Researcher: What are we starting from, and how does it sit?

The target is a plastocyanin-like domain-containing protein from Penicillium, possibly just one domain of it: MQLTSILPIVLAGLATARPAALQTQTITDDIIWSVSNFTVGCSQGGCVYKYDIVGRENAMTPKFHTHCTGITGNKTACDDKNITTIISPAANPDWNVDVTHTWKSQLSDNSLATWFQHGAKNVTVLDHNPIRFVMKPTQEYGIA

The starting design is an 80-residue minibinder: QKLTELYLVFYFRPPLDTDKLKKFFDELFELRAEFRQQAKKAKSKKEIEKLIKKYEKKFEELIKKYDMHGFRFQFIYTLQ

The two are predicted to dock like this:
């Protein structure tokens, strides 16, 4: 066991490092999450967010289409419980939109793999008008 | 000593080539299944540790075979 290889902690710690040297000679099959109807409303009791989000499927990732609402700062499951989100303040007037897509697959030996795709994006919210944007997961991890 | 839990934890960036990624994981999970079968037969902590080192090498070879740069993994296990 390697002492410096703390993968479970790194998975929980949101590793965002990008490759220093990227070799991109292959055909790309990007995962893109489409967010719509995104609003944040604030009052004396706190800030409430609402949005819809769509993720397309590929050979390994299931599709989803769900509505997310909650209090900013809290980790909350969307209507689809496989989608969890945290909406938190960034540099004013920006908000950090943090999303995790979790799913399970059955392996050939009848054990389970649990998969996590994670992404975050800062978005500017100036008024109550709904906005839309795209975001991409930047990390994928799992347990099997 | 008896192995009671064995988990593979892994991390990677979303793929550039989904067909390559699927083939990589198909082979990775076949190696994991083979490892779990051999681990059931192990009778001592030394045998389990030897198997872990053997399969860590096989996983590193598979990572190289598919050019899975940035793929990281760790086995987590419990002995009774």
């Amino acid at each position: 066991m390697q002492l410096t290889s703390i993968l479970p902690i790194v998975l929980a710690g949101l590793a965002t490092a990008r490759p220093a040297a990227l070799q991109t000679q292959t055909i790309t099959d990007d995962i893109i999450w489409s967010v719509s109807n995104f609003t944040v409303g604030c009052s004396q009791g706190g800030c409430v967010y609402k949005y819809d989000i769509v993720g397309r499927e590929n050979a390994m990732t299931p599709k989803f289409h769900t509505h997310c609402t909650g209090i900013t700062g809290n980790k909350t499951a969307c209507d689809d419980k496989n989608i969890t989100t945290i909406i938190s303040p960034a540099a004013n007037p920006d908000w950090n939109v943090d999303v995790t897509h979790t799913w399970k697959s059955q392996l050939s030996d009848n054990s389970l793999a649990t998969w996590f795709q994670h992404g975050a994006k800062n978005v500017t919210v100036l008024d109550h008008n709904p906005i839309r944007f795209v975001m991409k997961p930047t990390q994928e991890y799992g347990i099997a | 000593q008896k192995l009671t839990e064995l988990y593979l934890v892994f991390y990677f960036r979303p793929p550039l080539d989904t067909d390559k990624l699927k083939k990589f994981f198909d082979e990775l999970f076949e190696l994991r299944a083979e490892f779990r079968q051999q681990a059931k037969k192990a009778k001592s902590k030394k045998e389990i540790e030897k198997l872990i080192k053997k399969y860590e090498k096989k996983f590193e070879e598979l990572i190289k075979k598919y050019d899975m740069h940035g793929f990281r993994f760790q086995f987590i296990y419990t002995l009774q």

Modeller: Every structure and outcome here is a computer prediction, with nothing measured. The binder's first strand runs along the target's last, with binder L8, F10 and F12 making backbone hydrogen bonds to target A144, G142 and E140. Its first helix lays L21, K22, F25 and F29 across a patch formed by target M60, L107 and W115. Further along, binder R32 and R36 form salt bridges with target D109. Each mutant is compared with the template, the best design so far.

Researcher: The first mutant is R13A+R32Y. Binder R13, in a loop, grazes target T138. R32 pairs with target D109, hydrogen-bonds to S111 and the A144 backbone, and rests against A144.

Modeller: It comes out level in the prediction, so the template stays. Y32 keeps only the A144 contacts. The pose shifts, and binder E30 and R36 gain hydrogen bonds to target S108 and S111, which may offset the losses.

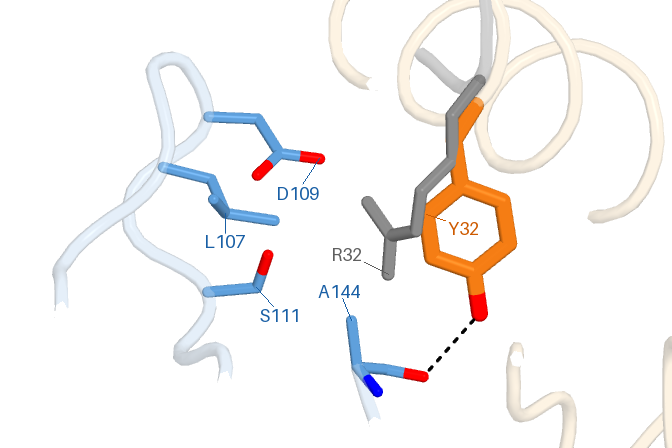
R32Y near target L107, D109, S111 and A144, with the old side chain gray, the new one orange and target residues blue. The close-ups each come from a single predicted structure, whose polar contacts are dashed; a bond that most other predictions lack is treated as absent in the text.

Researcher: What about F10E? Binder F10 packs against target W115, Y141 and G142 from the paired strand.

Modeller: The mutant is predicted to bind far more weakly, and no reliable pose emerges. Glutamate could still make the backbone bond, so the likely trouble is replacing a greasy ring with a charge that is costly to bury.

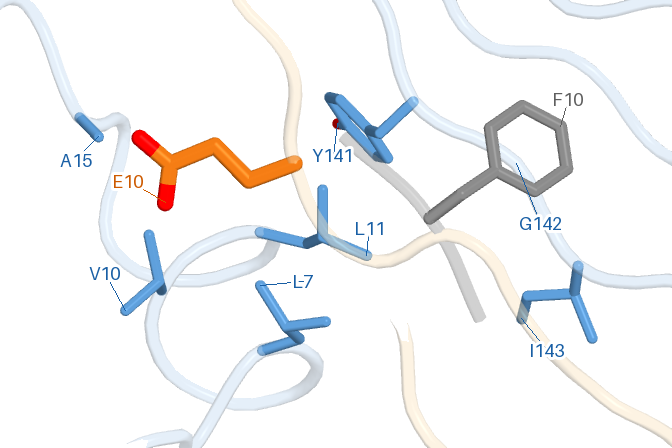
F10E laid onto the earlier pose, near target L11, Y141, G142 and I143.

Researcher: And R13E, reversing the charge that brushes target T138?

Modeller: That comes out ahead in the prediction and becomes the template. The pose shifts, but E13 still only brushes T138, so the contacts don't explain the gain.

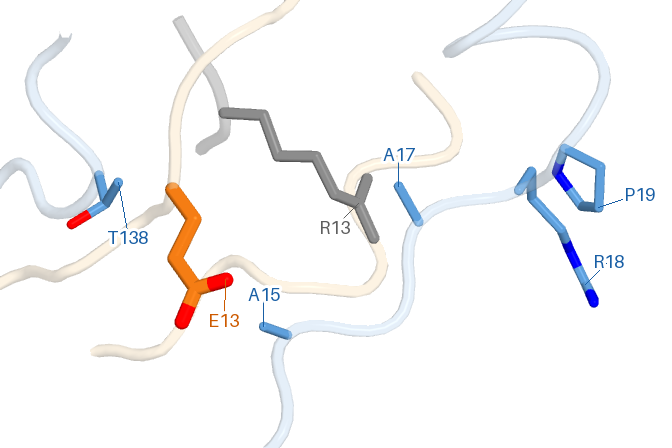
R13E near target A15, R18 and T138.

Researcher: Next is F10V+R36N. Binder F10 lies against target W115, Y141 and G142, while R36 now just skims target D109.

Modeller: This falls far behind in the prediction, with no trustworthy pose. Valine suits a strand and is hydrophobic, but may be too short to fill the ring's space. I suspect that swap more, though R36N can't be cleared.

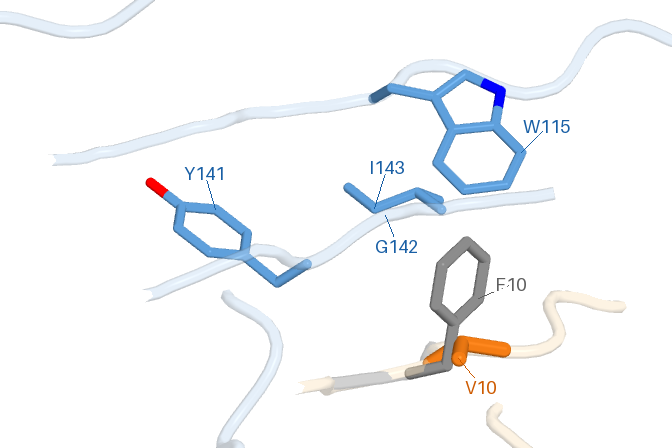
F10V laid onto the earlier pose, near target W115, Y141, G142 and I143.

Researcher: On the helix, how does F29L+A33Y fare? Binder F29 contacts target L107 and W115, and A33 sits against target D109.

Modeller: Predicted binding is much weaker, and the model finds no convincing placement. Leucine may cover the hydrophobic patch less well, or tyrosine may crowd a spot that fits alanine. The pair doesn't tell us which.

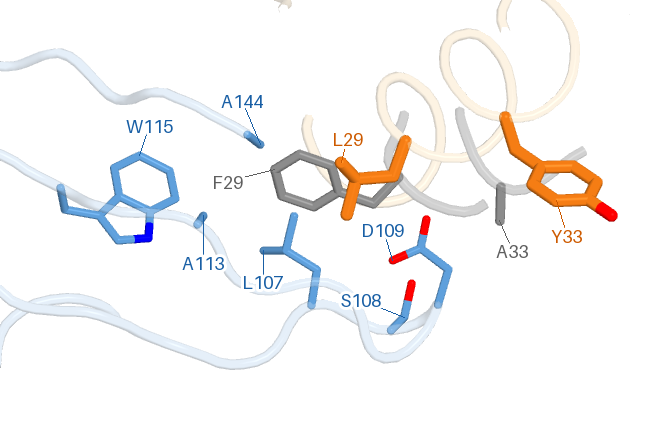
F29L+A33Y near target L107, D109 and W115.

Researcher: What does E13V do to the glancing contact with target T138?

Modeller: The prediction hardly moves, and the template keeps E13. The pose shifts and valine grazes T138 too. Since a neutral residue does about as well, the negative charge seems unnecessary.

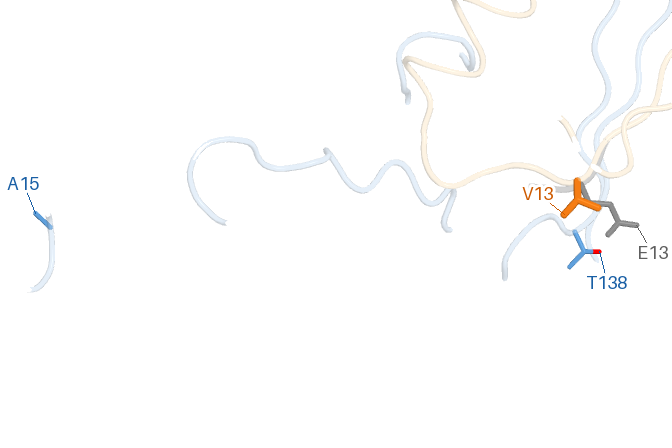
E13V near target A15 and T138.

Researcher: Now R32K+Q80M. Binder R32 engages target D109, S111 and A144. Q80, on the second strand, has no lasting target contact.

Modeller: It ties with the template in the prediction and isn't kept. Lysine retains the charge but loses the salt bridge and hydrogen bonds, only skimming S111 and A144. M80 makes no steady contact either. Arginine's network apparently matters less than its appearance suggests.

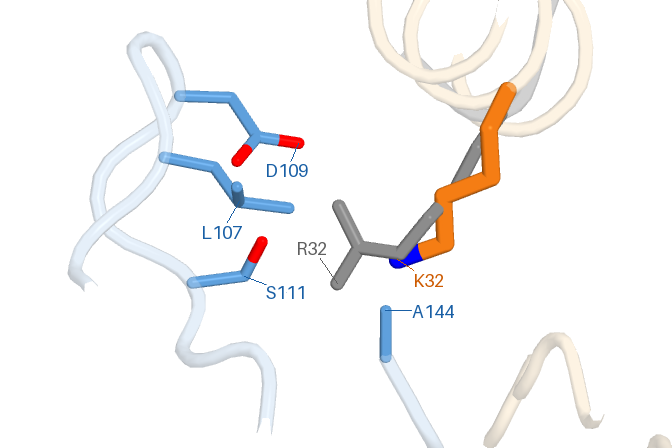
R32K near target D109, S111 and A144.

Researcher: What about Y7H? Binder Y7 leans on target I143 at one end of the strand pairing.

Modeller: Predicted binding is about the same, so Y7 stays. The pose shifts, and the smaller ring only brushes I143 and A144. Close packing at this edge is probably dispensable.

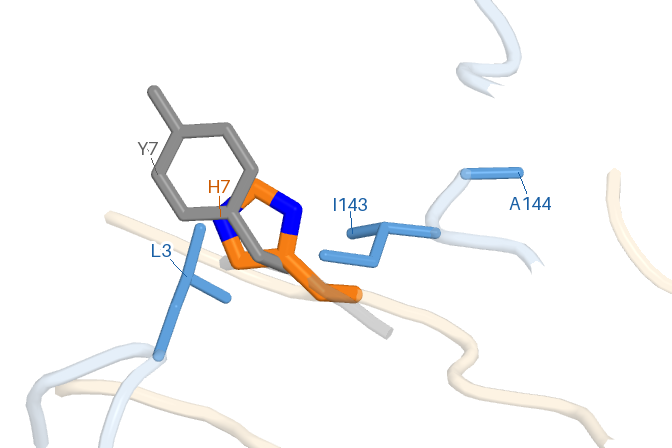
Y7H near target L3, I143 and A144.

Researcher: Then F10W+T18I. Binder F10 packs on target W115, Y141 and G142, and T18, early in the helix, currently touches target N58 and A59.

Modeller: The mutant is predicted to bind more tightly and is the new template. W10 preserves the old contacts, including the backbone bond to G142, and extends to target I143 and A144. I18 lies against target N58 and M60, while binder F12 loses touch with target W115. Both swaps plausibly bury more hydrophobic surface, but neither can take the credit alone.

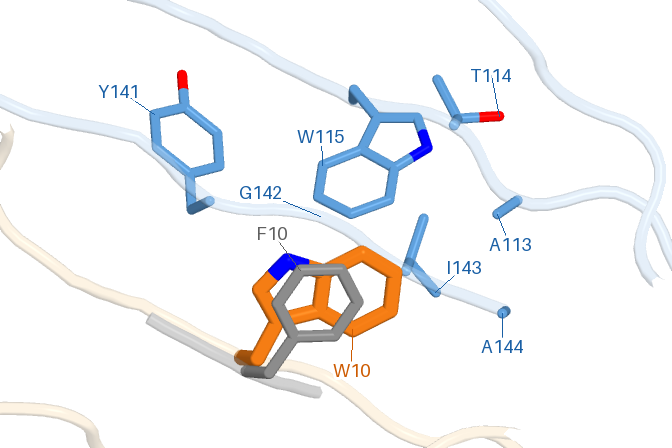
F10W near target W115, Y141, G142, I143 and A144.

Researcher: How about P14M+F25I? Binder P14 rests on target P137, T138 and Q139, and F25 on target M60 and W115.

Modeller: Neither ahead nor behind in the prediction, so the template holds. In a shifted pose, M14 also reaches target I31, Q117 and E140, and makes a backbone hydrogen bond to T138. I25 keeps W115 but loses M60, and binder F29 trades W115 for target A144. Gains in the loop may cancel losses along the helix.

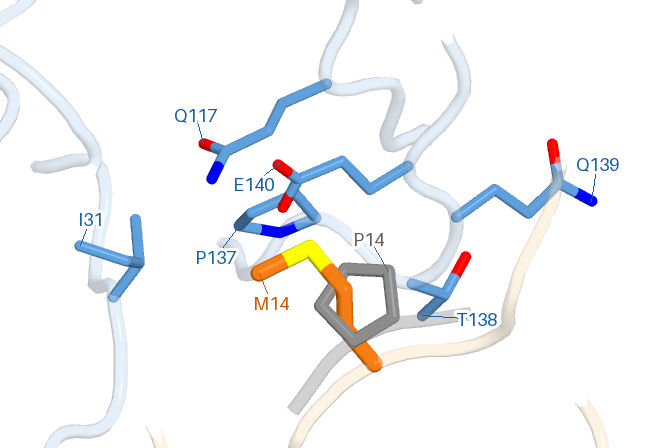
P14M with the old binder laid onto the new pose, near target I31, Q117, T138 and E140.

Researcher: And R32H, where arginine bonds with target D109, S111 and A144?

Modeller: There is no real change in predicted binding, and R32 stays. Histidine holds on to A144, while binder R36 takes over the D109 salt bridge and the S111 hydrogen bond. One helical turn away, it seems well placed to substitute.

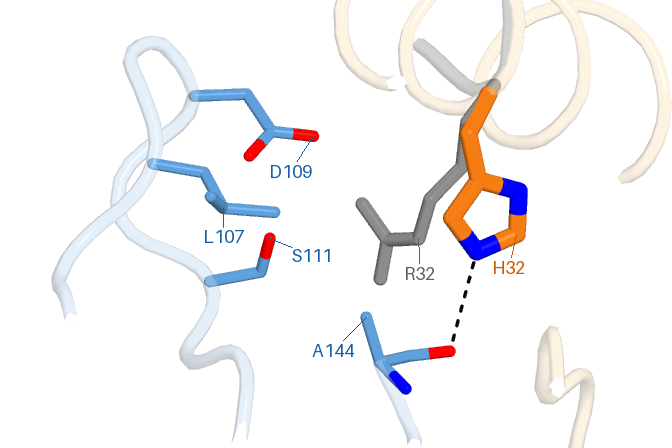
R32H near target D109, S111 and A144.

Researcher: Consider E13K+R32Y. Binder E13 skims target T138, and R32 has its links to target D109, S111 and A144.

Modeller: The prediction puts it alongside the template, which is unchanged. K13 still skims T138, Y32 keeps A144, and binder R36 again picks up D109 and S111, though binder A33 leaves D109. With a positive residue tolerated at 13, simple charge is a poor explanation for the R13E gain.

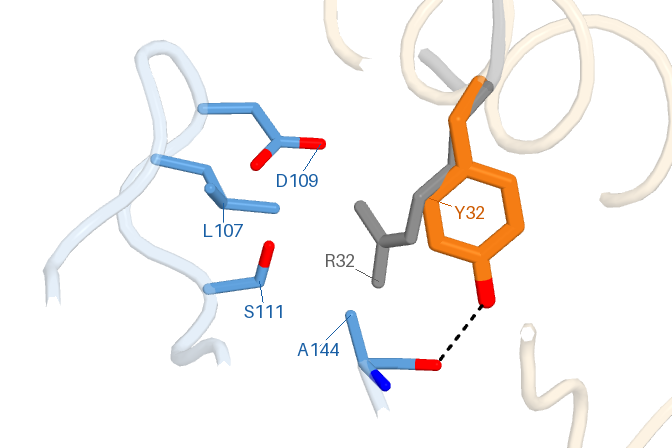
R32Y near target L107, D109, S111 and A144.

Researcher: What happens with F25E, replacing the ring on target M60 and W115?

Modeller: It comes out far behind in the prediction. The pose shifts, and although E25 still touches both residues, it sits close to target E140. Repulsion and a charge on a hydrophobic patch probably outweigh a new salt bridge from binder R36 to target D109.

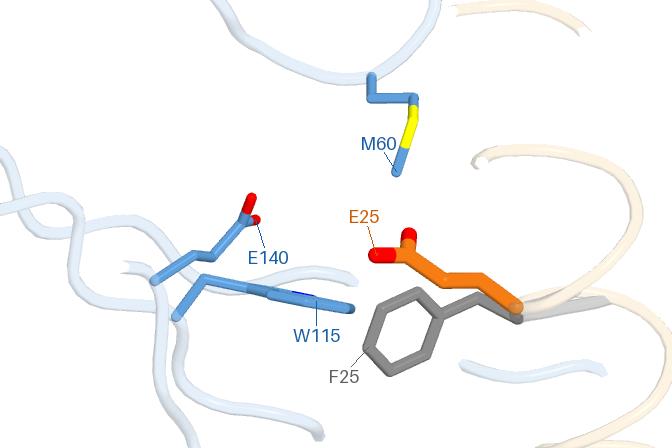
F25E with the old binder laid onto the new pose, near target M60, W115 and E140.

Researcher: Next, W10F+Y11S. Binder W10 spans target W115 and Y141 through A144, while Y11 lies on target Q139 and Y141.

Modeller: This one is predicted to bind more weakly. F10 gives up I143 and A144, and S11 gives up Q139, although binder F12 regains target W115 and binder P14 reaches target E140. The strand seems to benefit from large side chains, but either swap could be responsible.

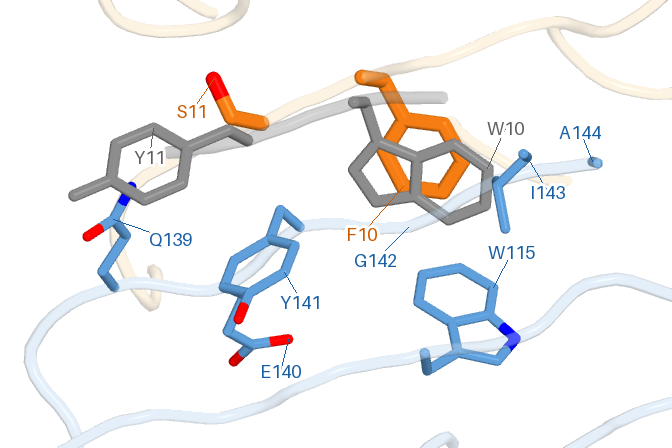
W10F+Y11S near target W115, Q139, Y141, I143 and A144.

Researcher: What of E13P+D17R in the binder's loop? E13 brushes target T138, and D17 makes no steady contact.

Modeller: The prediction drops a long way. Neither new residue keeps in contact with the target. The pose shifts, pulling binder P14 off target Q139 and binder K22 off target M60. Proline may distort the loop by restricting its backbone, or losing aspartate may unsettle the start of the helix.

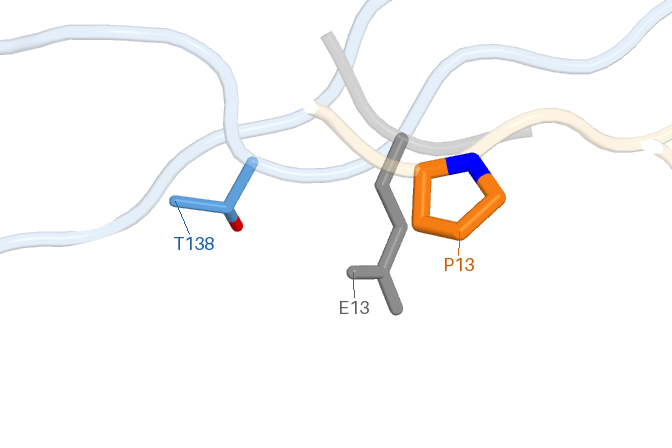
E13P near target T138.

Researcher: And F25Y, adding a hydroxyl to the ring against target M60 and W115?

Modeller: Much weaker binding is predicted. Y25 touches the same residues; elsewhere, binder F12 stops packing on target E140 and binder Y11 gains target L14. Those changes hardly explain so large a drop. My inference is that this site dislikes a polar tip, whether hydroxyl or carboxylate.

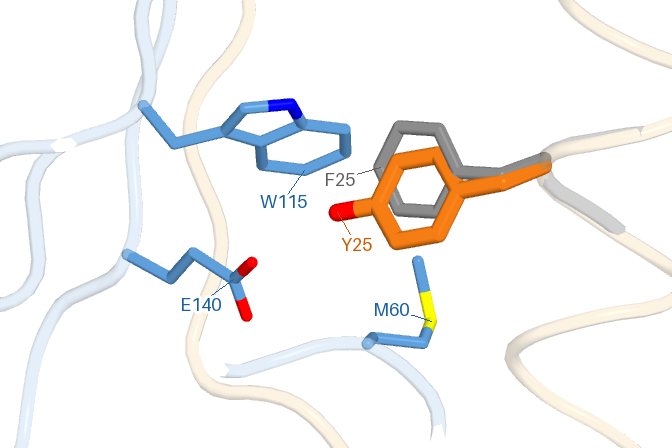
F25Y with the old binder laid onto the new pose, near target M60, W115 and E140.

Researcher: What about R32Y by itself, replacing the arginine that meets target D109, S111 and A144?

Modeller: It draws level in the prediction, leaving the template as it is. Y32 retains A144, binder R36 bridges to D109, and binder A33 slips away from D109. Again the neighbouring arginine appears to compensate.

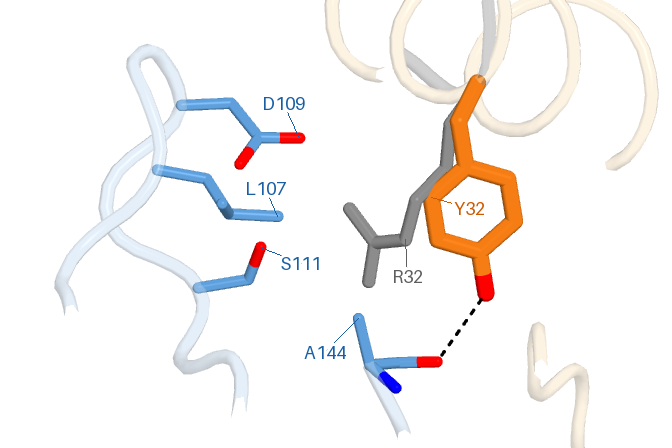
R32Y alone near target D109, S111 and A144.

Researcher: Now D19Q+F29K. Binder D19 grazes target Q25, and F29 covers target L107 and W115.

Modeller: That comes out behind in the prediction. Q19 only grazes target A59. K29 keeps L107 but loses W115, and binder A33 loses target D109, while binder F12 regains W115. Lysine's thin, charged chain is a poor substitute for a ring and the likelier cause, though it isn't isolated.

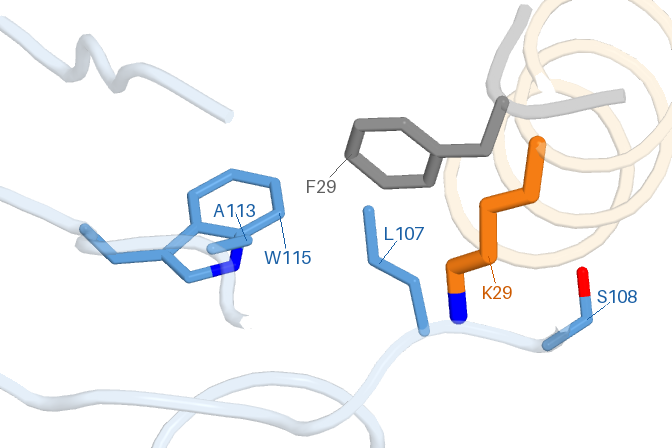
F29K near target L107, A113 and W115.

Researcher: And P15N? Binder P15 rests on target D30.

Modeller: Predicted binding stays much the same, and the swap isn't kept. N15 has no steady contact, but binder L16 now packs on D30, perhaps filling in.

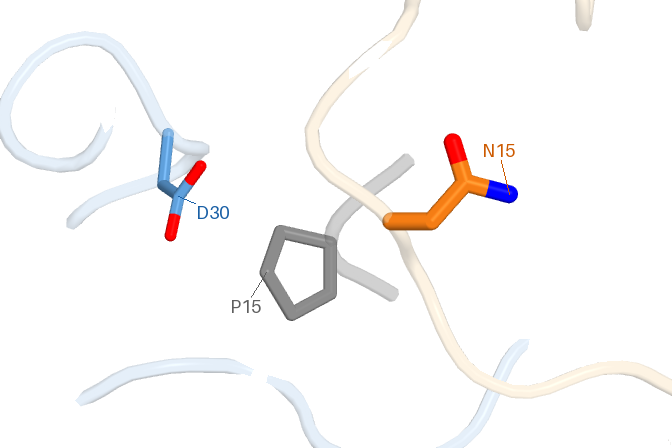
P15N near target D30.

Researcher: Which design is best overall?

Modeller: The one carrying F10W+R13E+T18I. It comes out far ahead of the start in the prediction, with a confidently modelled interface.

Its sequence is: QKLTELYLVWYFEPPLDIDKLKKFFDELFELRAEFRQQAKKAKSKKEIEKLIKKYEKKFEELIKKYDMHGFRFQFIYTLQ

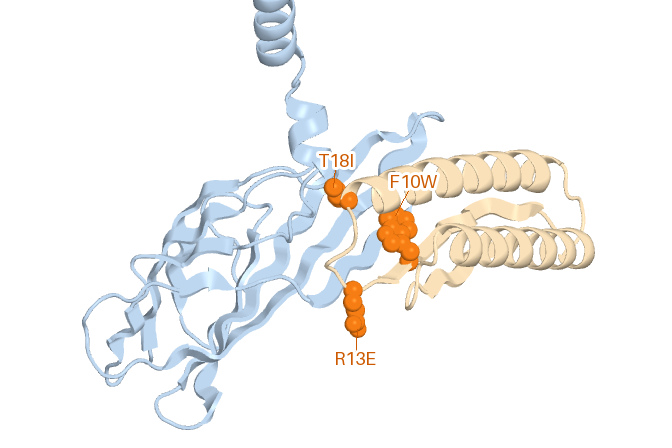
The final complex, with the target pale blue, the binder pale orange and side chains that differ from the start as orange spheres.

Researcher: So what does this target want from a binder?

Modeller: The predictions favor a strand paired with target E140 through A144, beside a helix covering target M60, L107 and W115. Binder position 10 wants a large aromatic, with tryptophan in the best design, where isoleucine at 18 also reaches target M60. Position 25 wants a nonpolar side chain: phenylalanine, or possibly isoleucine, which appears only alongside P14M. Paired swaps also argue, less firmly, for keeping Y11, F29 and a small residue at 33.

Binder positions 7, 15 and 32 are more forgiving, though every swap at 32 has R36 available nearby. Position 13 accepts glutamate, valine or lysine, with glutamate favored over the original arginine for unclear reasons. The predictions warn against glutamate at 10 and polar groups at 25. They also disfavor valine at 10, lysine at 29 and proline at 13, though each of those comes with a second swap that may share the blame.